User: The target is a GGDEF domain-containing protein from Bacillus.

Target sequence: MWNAHISNAKEKNEKLSLLLIDIDYFKTINDTYGHSNGDAILKELGTILKKSARSEDIVSRNGGEEFSVILPNCSHSQAAEIAERVRKEVETHTFFISHSKKIHITVSIGVAAFPEVIHSTEELIEKADQCLYRAKHLGRNRVCTSV

Starting binder sequence: QKVLDFDEIQKQVKELLKKLIKLYDKLGEKEKKNFLINRYKRIKKVKSRRRKFIHLMIFLPILRSFHEATIKRIRQ

Computed backbone of the complex, before any changes:
Amino acid sequence: MWNAHISNAKEKNEKLSLLLIDIDYFKTINDTYGHSNGDAILKELGTILKKSARSEDIVSRNGGEEFSVILPNCSHSQAAEIAERVRKEVETHTFFISHSKKIHITVSIGVAAFPEVIHSTEELIEKADQCLYRAKHLGRNRVCTSV
Amino acid sequence: QKVLDFDEIQKQVKELLKKLIKLYDKLGEKEKKNFLINRYKRIKKVKSRRRKFIHLMIFLPILRSFHEATIKRIRQ
Repeated sequence: MWNAHISNAKEKNEKLSLLLIDIDYFKTINDTYGHSNGDAILKELGTILKKSARSEDIVSRNGGEEFSVILPNCSHSQAAEIAERVRKEVETHTFFISHSKKIHITVSIGVAAFPEVIHSTEELIEKADQCLYRAKHLGRNRVCTSV
Repeated sequence: QKVLDFDEIQKQVKELLKKLIKLYDKLGEKEKKNFLINRYKRIKKVKSRRRKFIHLMIFLPILRSFHEATIKRIRQ
């Protein structure tokens, strides 16, 4: 069971899904409420995502307004359900920023799954990106998947 | 659990890879060791920081799976 063999066997039997999550109109939020309040919104969104995640899931933010989630052992359909749950939770959540202001935000989510939809990890990233782009262009506040 | 940034993901990958290298050296599993090292090297060459970040995120559960399987084998 070896280099390609071990990798192949593990990848064949292990599903993995990627969610790419962007806050809709985040630049407008920063322009309106300032970057410190934008950071508060990012922190609250991170909390929502961690509460939605299993212990084996990886919730990450790469320094901007984009969150990335890895869902090990998660099929395409399971990932789509999780993404929709996240979208709805964010949509209904009241975000609190400075001076006790309350705002509502939404997210757009791109979903891709390995190996059901794609054949490489590079393709996984490209498909999730394409789906996120599509979610934004179809009107935001939605989940798009590669099928 | 926390929302992880690039530095935290990279740290966890490096730490777990180090553990696996030590285990595979002890077990004589040179091919498994080289496979993981070579994959990490390919990730390090990815030009886009964003793509490198996501590749590291994908690699982490793979490393966890290899570690779990190796620990299971040792316990037998």

Advisor: Every structure and every effect on binding here is a computational prediction, not a measurement.

User: The first candidate changes the binder by L60->K, R64->L and F66->I. L60 rests on target I58, R64 grazes target E56 and I58, and F66 meets target I6. Is predicted binding better, worse or the same?

Advisor: Worse. K60 still reaches target I58, but L64 and I66 make no lasting contact. Those losses may matter, though the substitutions cannot be separated. The starting design remains the parent sequence.

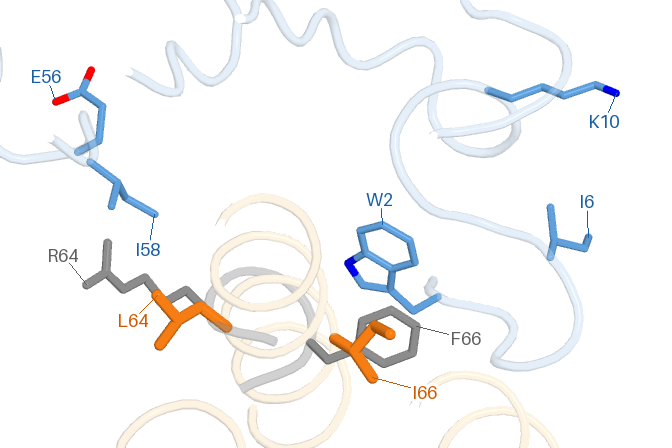
F66->I and R64->L near target I6, E56 and I58, with old side chains gray, new ones orange and target residues blue. Only one of the repeated predictions is pictured each time, with dashes for its possible hydrogen bonds; some don't hold up in repeat predictions, and the text doesn't count them.

User: What do L4->I, E31->M and P61->L do to affinity? L4 makes backbone hydrogen bonds with target V59 and R61, E31 has no stable partner, and P61 sits against target I58 and P72.

Advisor: They lower predicted affinity. I4 loses the bond to target R61, and M31 stays unengaged. L61 keeps proline's partners, but neighboring binder residues lose packing, perhaps because leucine crowds them.

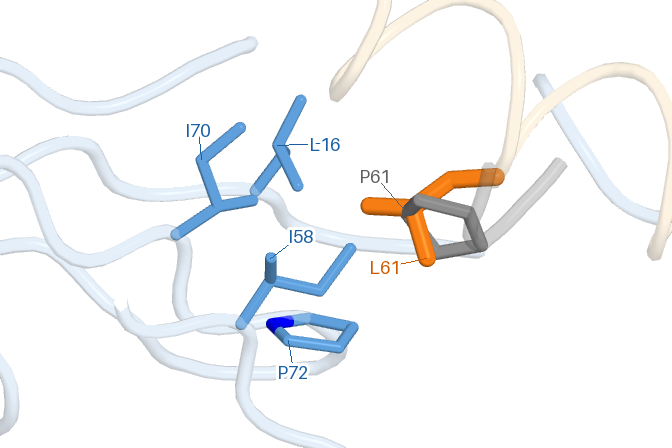
P61->L beside target L16, I58, I70 and P72.

User: True or false: I54->V with R64->E would boost affinity. I54 nestles against target L18 and I125, while R64 skims target E56 and I58.

Advisor: False; predicted affinity falls sharply. The binder cannot be placed reliably, so any reason is tentative: valine may underfill a hydrophobic patch, and glutamate may repel target E56.

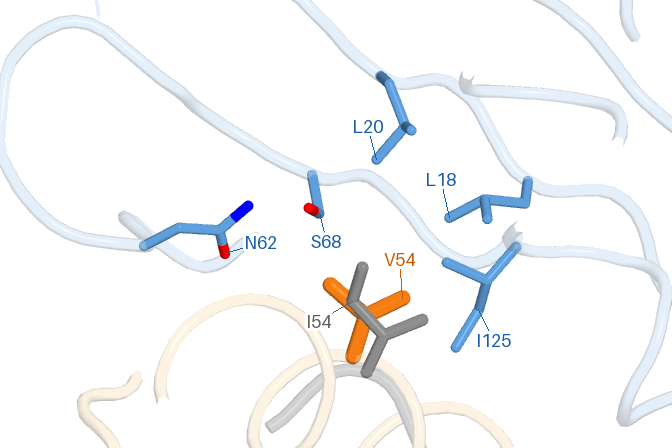
I54->V among target L18, L20 and I125.

User: Judge P61->L with R64->E, replacing the proline against target I58 and P72 and the arginine near target E56. Does binding drop?

Advisor: Yes, steeply, in the prediction. L61 also reaches target I70, but E64 has no lasting partner, and binder S65 loses its hydrogen bond to target E14. Crowding and charge repulsion are both plausible.

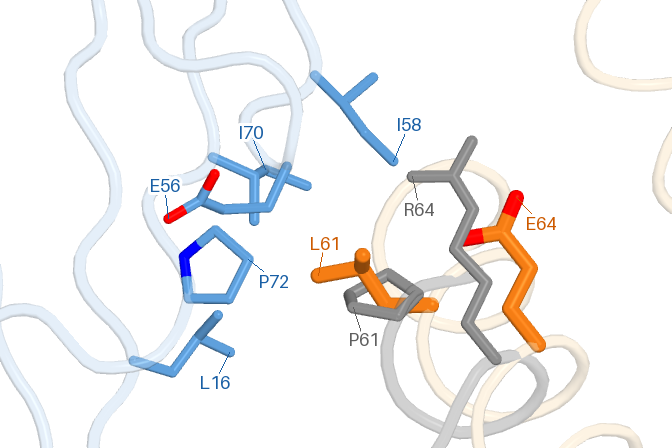
P61->L and R64->E near target E56, I58, I70 and P72.

User: How does K2->D, L4->V and R64->Q compare with the parent sequence? K2 brushes target K50 and V59, L4 pairs with the backbone of target V59 and R61, and R64 skims target E56 and I58.

Advisor: It is predicted to bind far worse. D2 gains a salt bridge to target K50, but V4 loses the bond to target R61 and Q64 disengages. Every candidate replacing R64 so far has suffered, hinting that it matters despite its light contact.

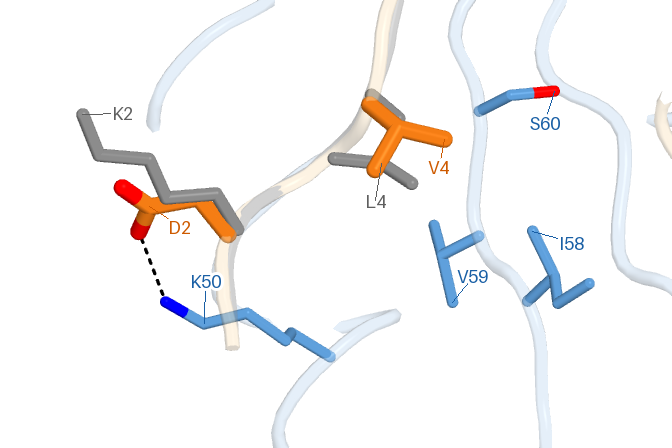
L4->V and K2->D beside target K50 and V59.

User: What do Q1->E, E31->Y and R50->K do to affinity? Q1 grazes target K50 and S55, E31 is unengaged, and R50 forms salt bridges with target E66 and D129.

Advisor: Predicted affinity goes down. Binder K50 keeps those bridges, while E1 and Y31 only brush target K50 and N8, respectively. The contacts do not explain the decline.

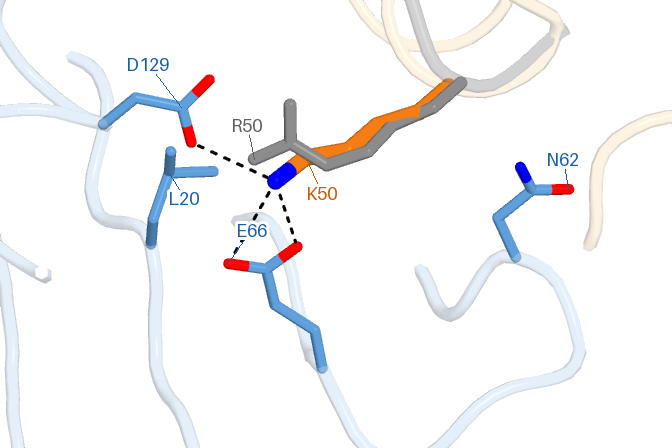
R50->K beside target E66 and D129.

User: True or false: Q1->S with M57->Q would boost affinity. Q1 skims target K50 and S55; M57 lies across target I58, S60, S68, V69 and I70.

Advisor: True, predicted affinity goes up, and this becomes the parent sequence. S1 only grazes target K50. Q57 keeps packing against target S60 and I70 and hydrogen-bonds to target N62 and S68. Its amide probably suits this partly polar surface, though the substitutions come together.

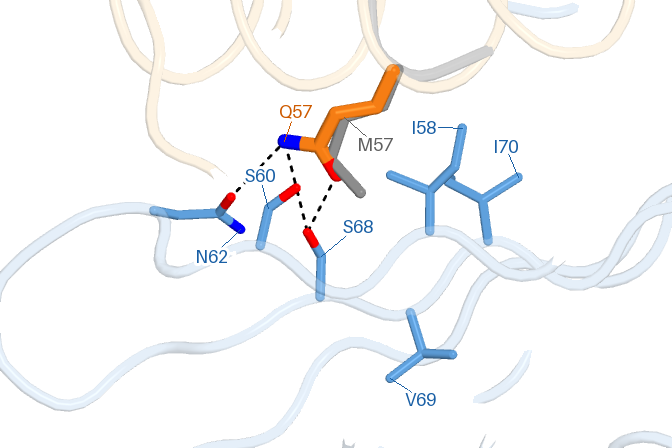
M57->Q among target S60, N62, S68 and I70.

User: Judge I54->Y with F66->I. I54 contacts target L18 and I125, and F66 now has no stable partner. Does binding drop?

Advisor: Yes, it is predicted to drop. Y54 hydrogen-bonds to target N62 and E66, and I66 reaches target I6. However, Y54 leaves target L18, and binder R51 loses its bridge to target D129. The ring may be too large here.

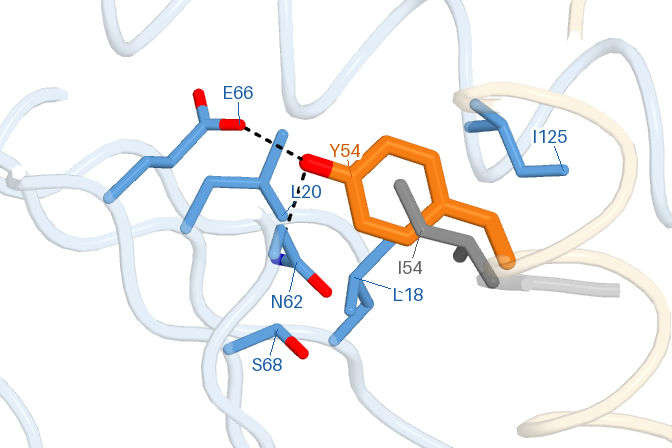
I54->Y near target L18, N62, E66 and I125.

User: Is R51->V with Q57->V better, worse or the same? R51 now bridges to target E126 and D129, and Q57 hydrogen-bonds to target N62 and S68.

Advisor: Far worse, by prediction. V51 only brushes target I125, and V57 keeps just target I70. Short, nonpolar valine can make neither the salt bridges nor the hydrogen bonds, which likely explains the fall.

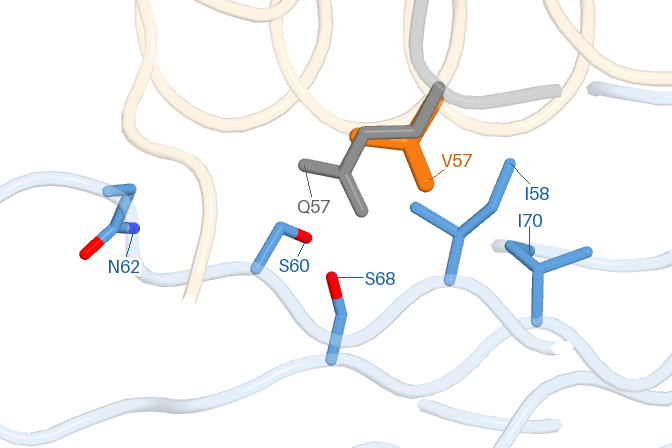
Q57->V near target N62, S68 and I70.

User: What do S1->Q, D5->T and I9->V do to affinity? S1 grazes target K50, D5 is unengaged, and I9 skims target I58 and S60.

Advisor: Nothing meaningful; predicted affinity holds steady and the parent sequence stays. Q1 leans on target K50, T5 remains free, and V9 brushes target S60. Restoring Q1 without an evident cost suggests that Q57 drove the earlier gain.

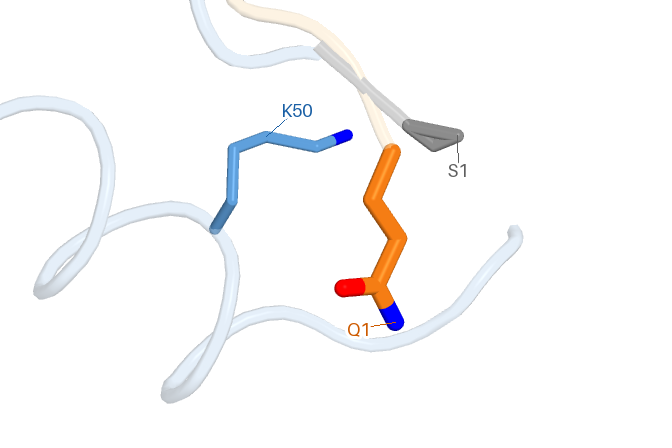
S1->Q beside target K50.

User: True or false: K2->Y with F53->I would boost affinity. K2 brushes target K50 and V59, and F53 covers target S60 and N62.

Advisor: False; predicted affinity goes far down. Y2 settles against target K50, but I53 loses target S60, and binder Q57 gives up target N62 for other partners. Branched isoleucine may cover this strand surface poorly.

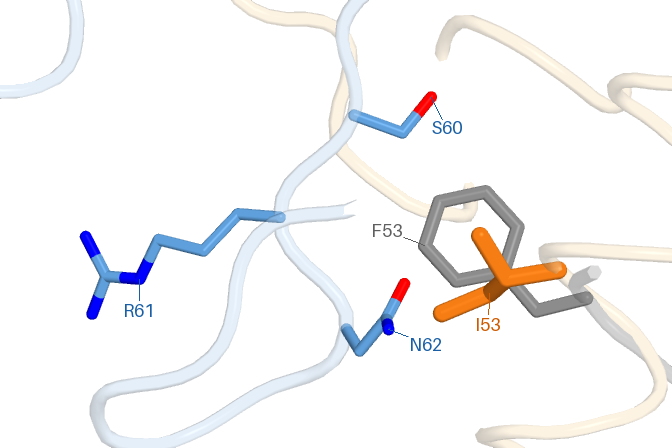
F53->I beside target S60, R61 and N62.

User: Judge K11->S, F35->Y and P61->A. Neither K11 nor F35 has a lasting contact, and P61 rests on target I58 and P72. Does binding drop?

Advisor: No, predicted binding climbs, making this the parent sequence. S11 stays free, Y35 meets target W2 and I6, and A61 lightly touches target L16, I58, I70 and P72. Binder R42 gains a salt bridge to target E122. Alanine may relax the helix that proline strained, or tyrosine's added contact may help; neither is isolated.

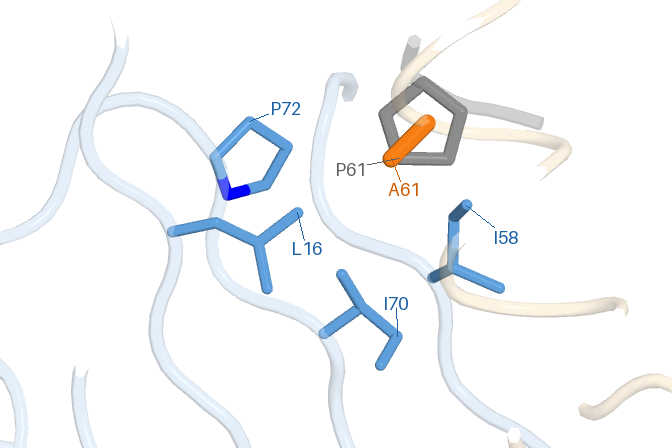
P61->A near target L16, I58, I70 and P72.

User: Is K2->W with F53->L better, worse or the same? K2 grazes target K50 and V59, and F53 lies over target S60 and N62.

Advisor: Worse, in the prediction. W2 leans on target K50, and L53 keeps phenylalanine's partners. Binder Q57 loses its bond to target N62, and binder R42 its bridge to target E122, so the cost may be indirect.

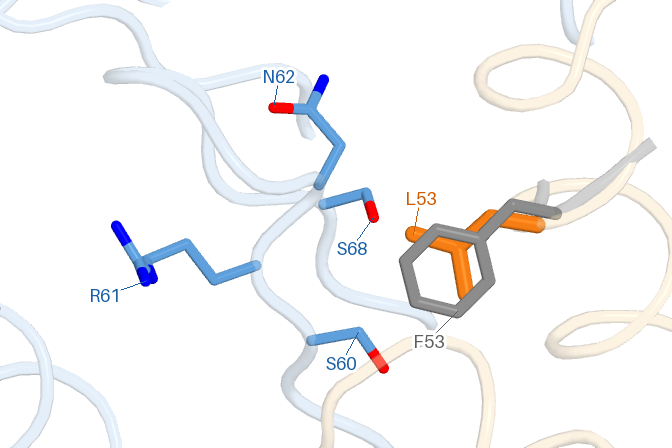
F53->L near target S60, N62 and S68.

User: What do K2->Y and I58->S do to affinity? K2 skims target K50 and V59, while binder I58 sits against target L124 and I125.

Advisor: They lower predicted affinity. Y2 remains peripheral, and S58 only grazes target L16, I70 and T121. New salt bridges form elsewhere, but small, polar serine probably leaves a hydrophobic patch poorly filled.

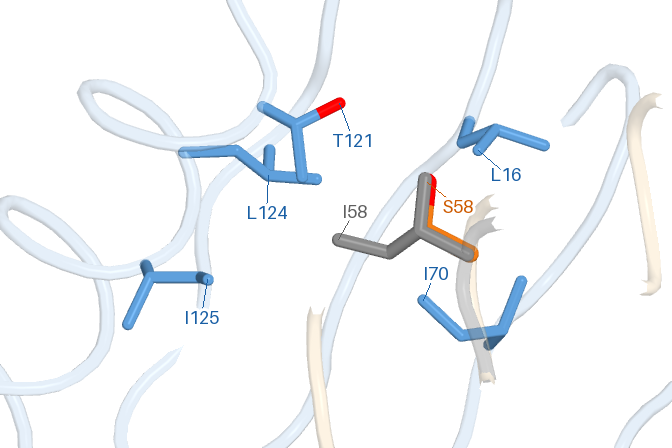
I58->S among target L16, I70, T121, L124 and I125.

User: True or false: Y35->F, F53->L and Q57->M would boost affinity. Y35 contacts target W2 and I6, F53 covers target S60 and N62, and Q57 hydrogen-bonds to target S60, N62 and S68.

Advisor: False; predicted affinity stays about level, and the parent sequence is kept. The binder shifts: F35 meets target H5, L53 retains its partners, and M57 spreads over target I58, V59, S60, S68 and I70. Packing may offset the lost hydrogen bonds, so glutamine's advantage seems to depend on context.

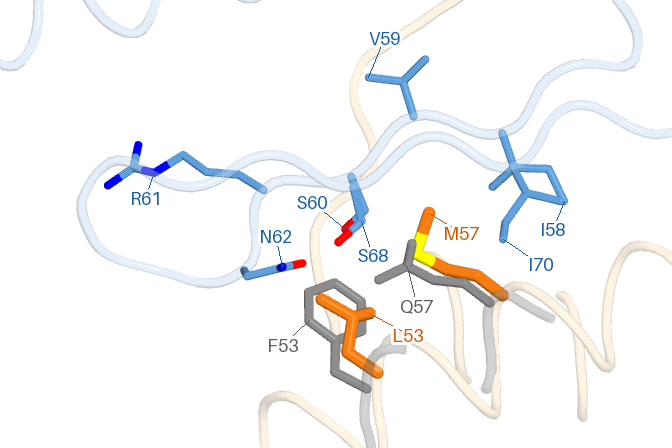
Q57->M and F53->L near target I58, S60, N62, S68 and I70.

User: Judge R50->Q, R51->N and L60->I. R50 bridges to target E66 and D129, R51 to target E126 and D129, and L60 touches target I58. Does binding drop?

Advisor: Yes, predicted binding drops heavily. I60 keeps its contact, but Q50 and N51 merely brush target N62 and I125, respectively. Losing the positive charges facing this acidic patch is the likely cause.

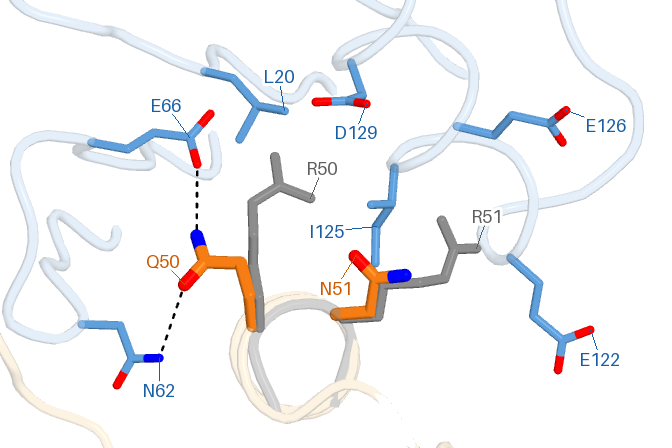
R50->Q and R51->N near target E66, E126 and D129.

User: How does R42->W, H55->Y and Q57->F compare with the parent sequence? R42 bridges to target E122, H55 contacts target E122 and I125, and Q57 bonds to target S60, N62 and S68.

Advisor: It is predicted to be far worse. W42 touches target E122 without a salt bridge, Y55 keeps histidine's partners, and F57 packs broadly without hydrogen bonds. Binder R51 loses target D129 and binder I54 loses target L18, suggesting that the added bulk disturbs the fit.

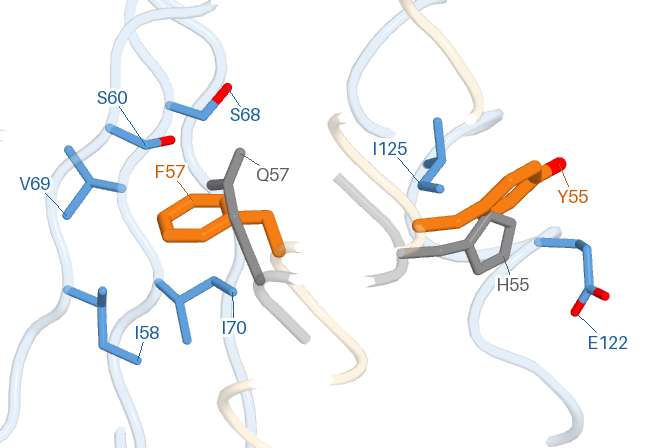
Q57->F and H55->Y near target S60, S68, I70, E122 and I125.

User: What do R42->K and I54->L do to affinity? R42 pairs with target E122, and I54 contacts target L18, N62 and I125.

Advisor: Nothing meaningful; predicted affinity holds, and the parent sequence stays. K42 disengages, while L54 rests against target L20 and I125. That salt bridge appears dispensable, and leucine seems a suitable size.

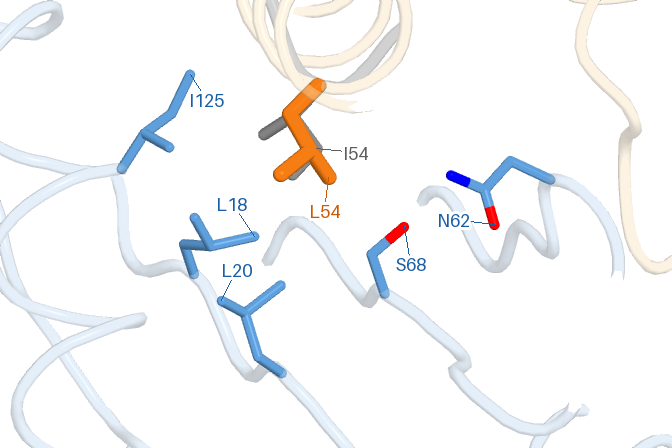
I54->L among target L18, L20, N62 and I125.

User: Which design is best overall, and what does this target want?

Advisor: The best carries Q1->S, K11->S, F35->Y, M57->Q and P61->A, and is predicted to bind far better than the start.

Final sequence: SKVLDFDEIQSQVKELLKKLIKLYDKLGEKEKKNYLINRYKRIKKVKSRRRKFIHLQIFLAILRSFHEATIKRIRQ

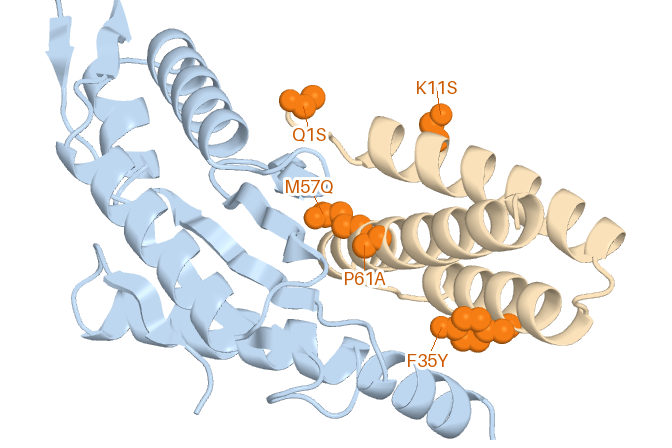
The final complex, with the target pale blue, the binder pale orange and side chains that differ from the start as orange spheres.

The binder's third helix carries most of the interface. The predictions favor arginines at binder positions 50 and 51, facing target E66, E126 and D129, and medium aliphatic side chains at 54 and 58, around target I125. At 57 they favor glutamine, which hydrogen-bonds to target S60, N62 and S68, though methionine works in one combination. They also favor phenylalanine or possibly leucine at 53, alanine at 61, and keeping R64. Beyond that helix, binder V3 and L4 hold the strand around target V59, and binder Y35 meets target W2 and I6.

Most of this evidence comes from combined substitutions, but the predictions discourage neutralizing 50 and 51, shrinking 54 or 58, placing rings at 54 or 57, and using valine at 4 or 57, isoleucine at 4 or 53, leucine at 61 or glutamate at 64.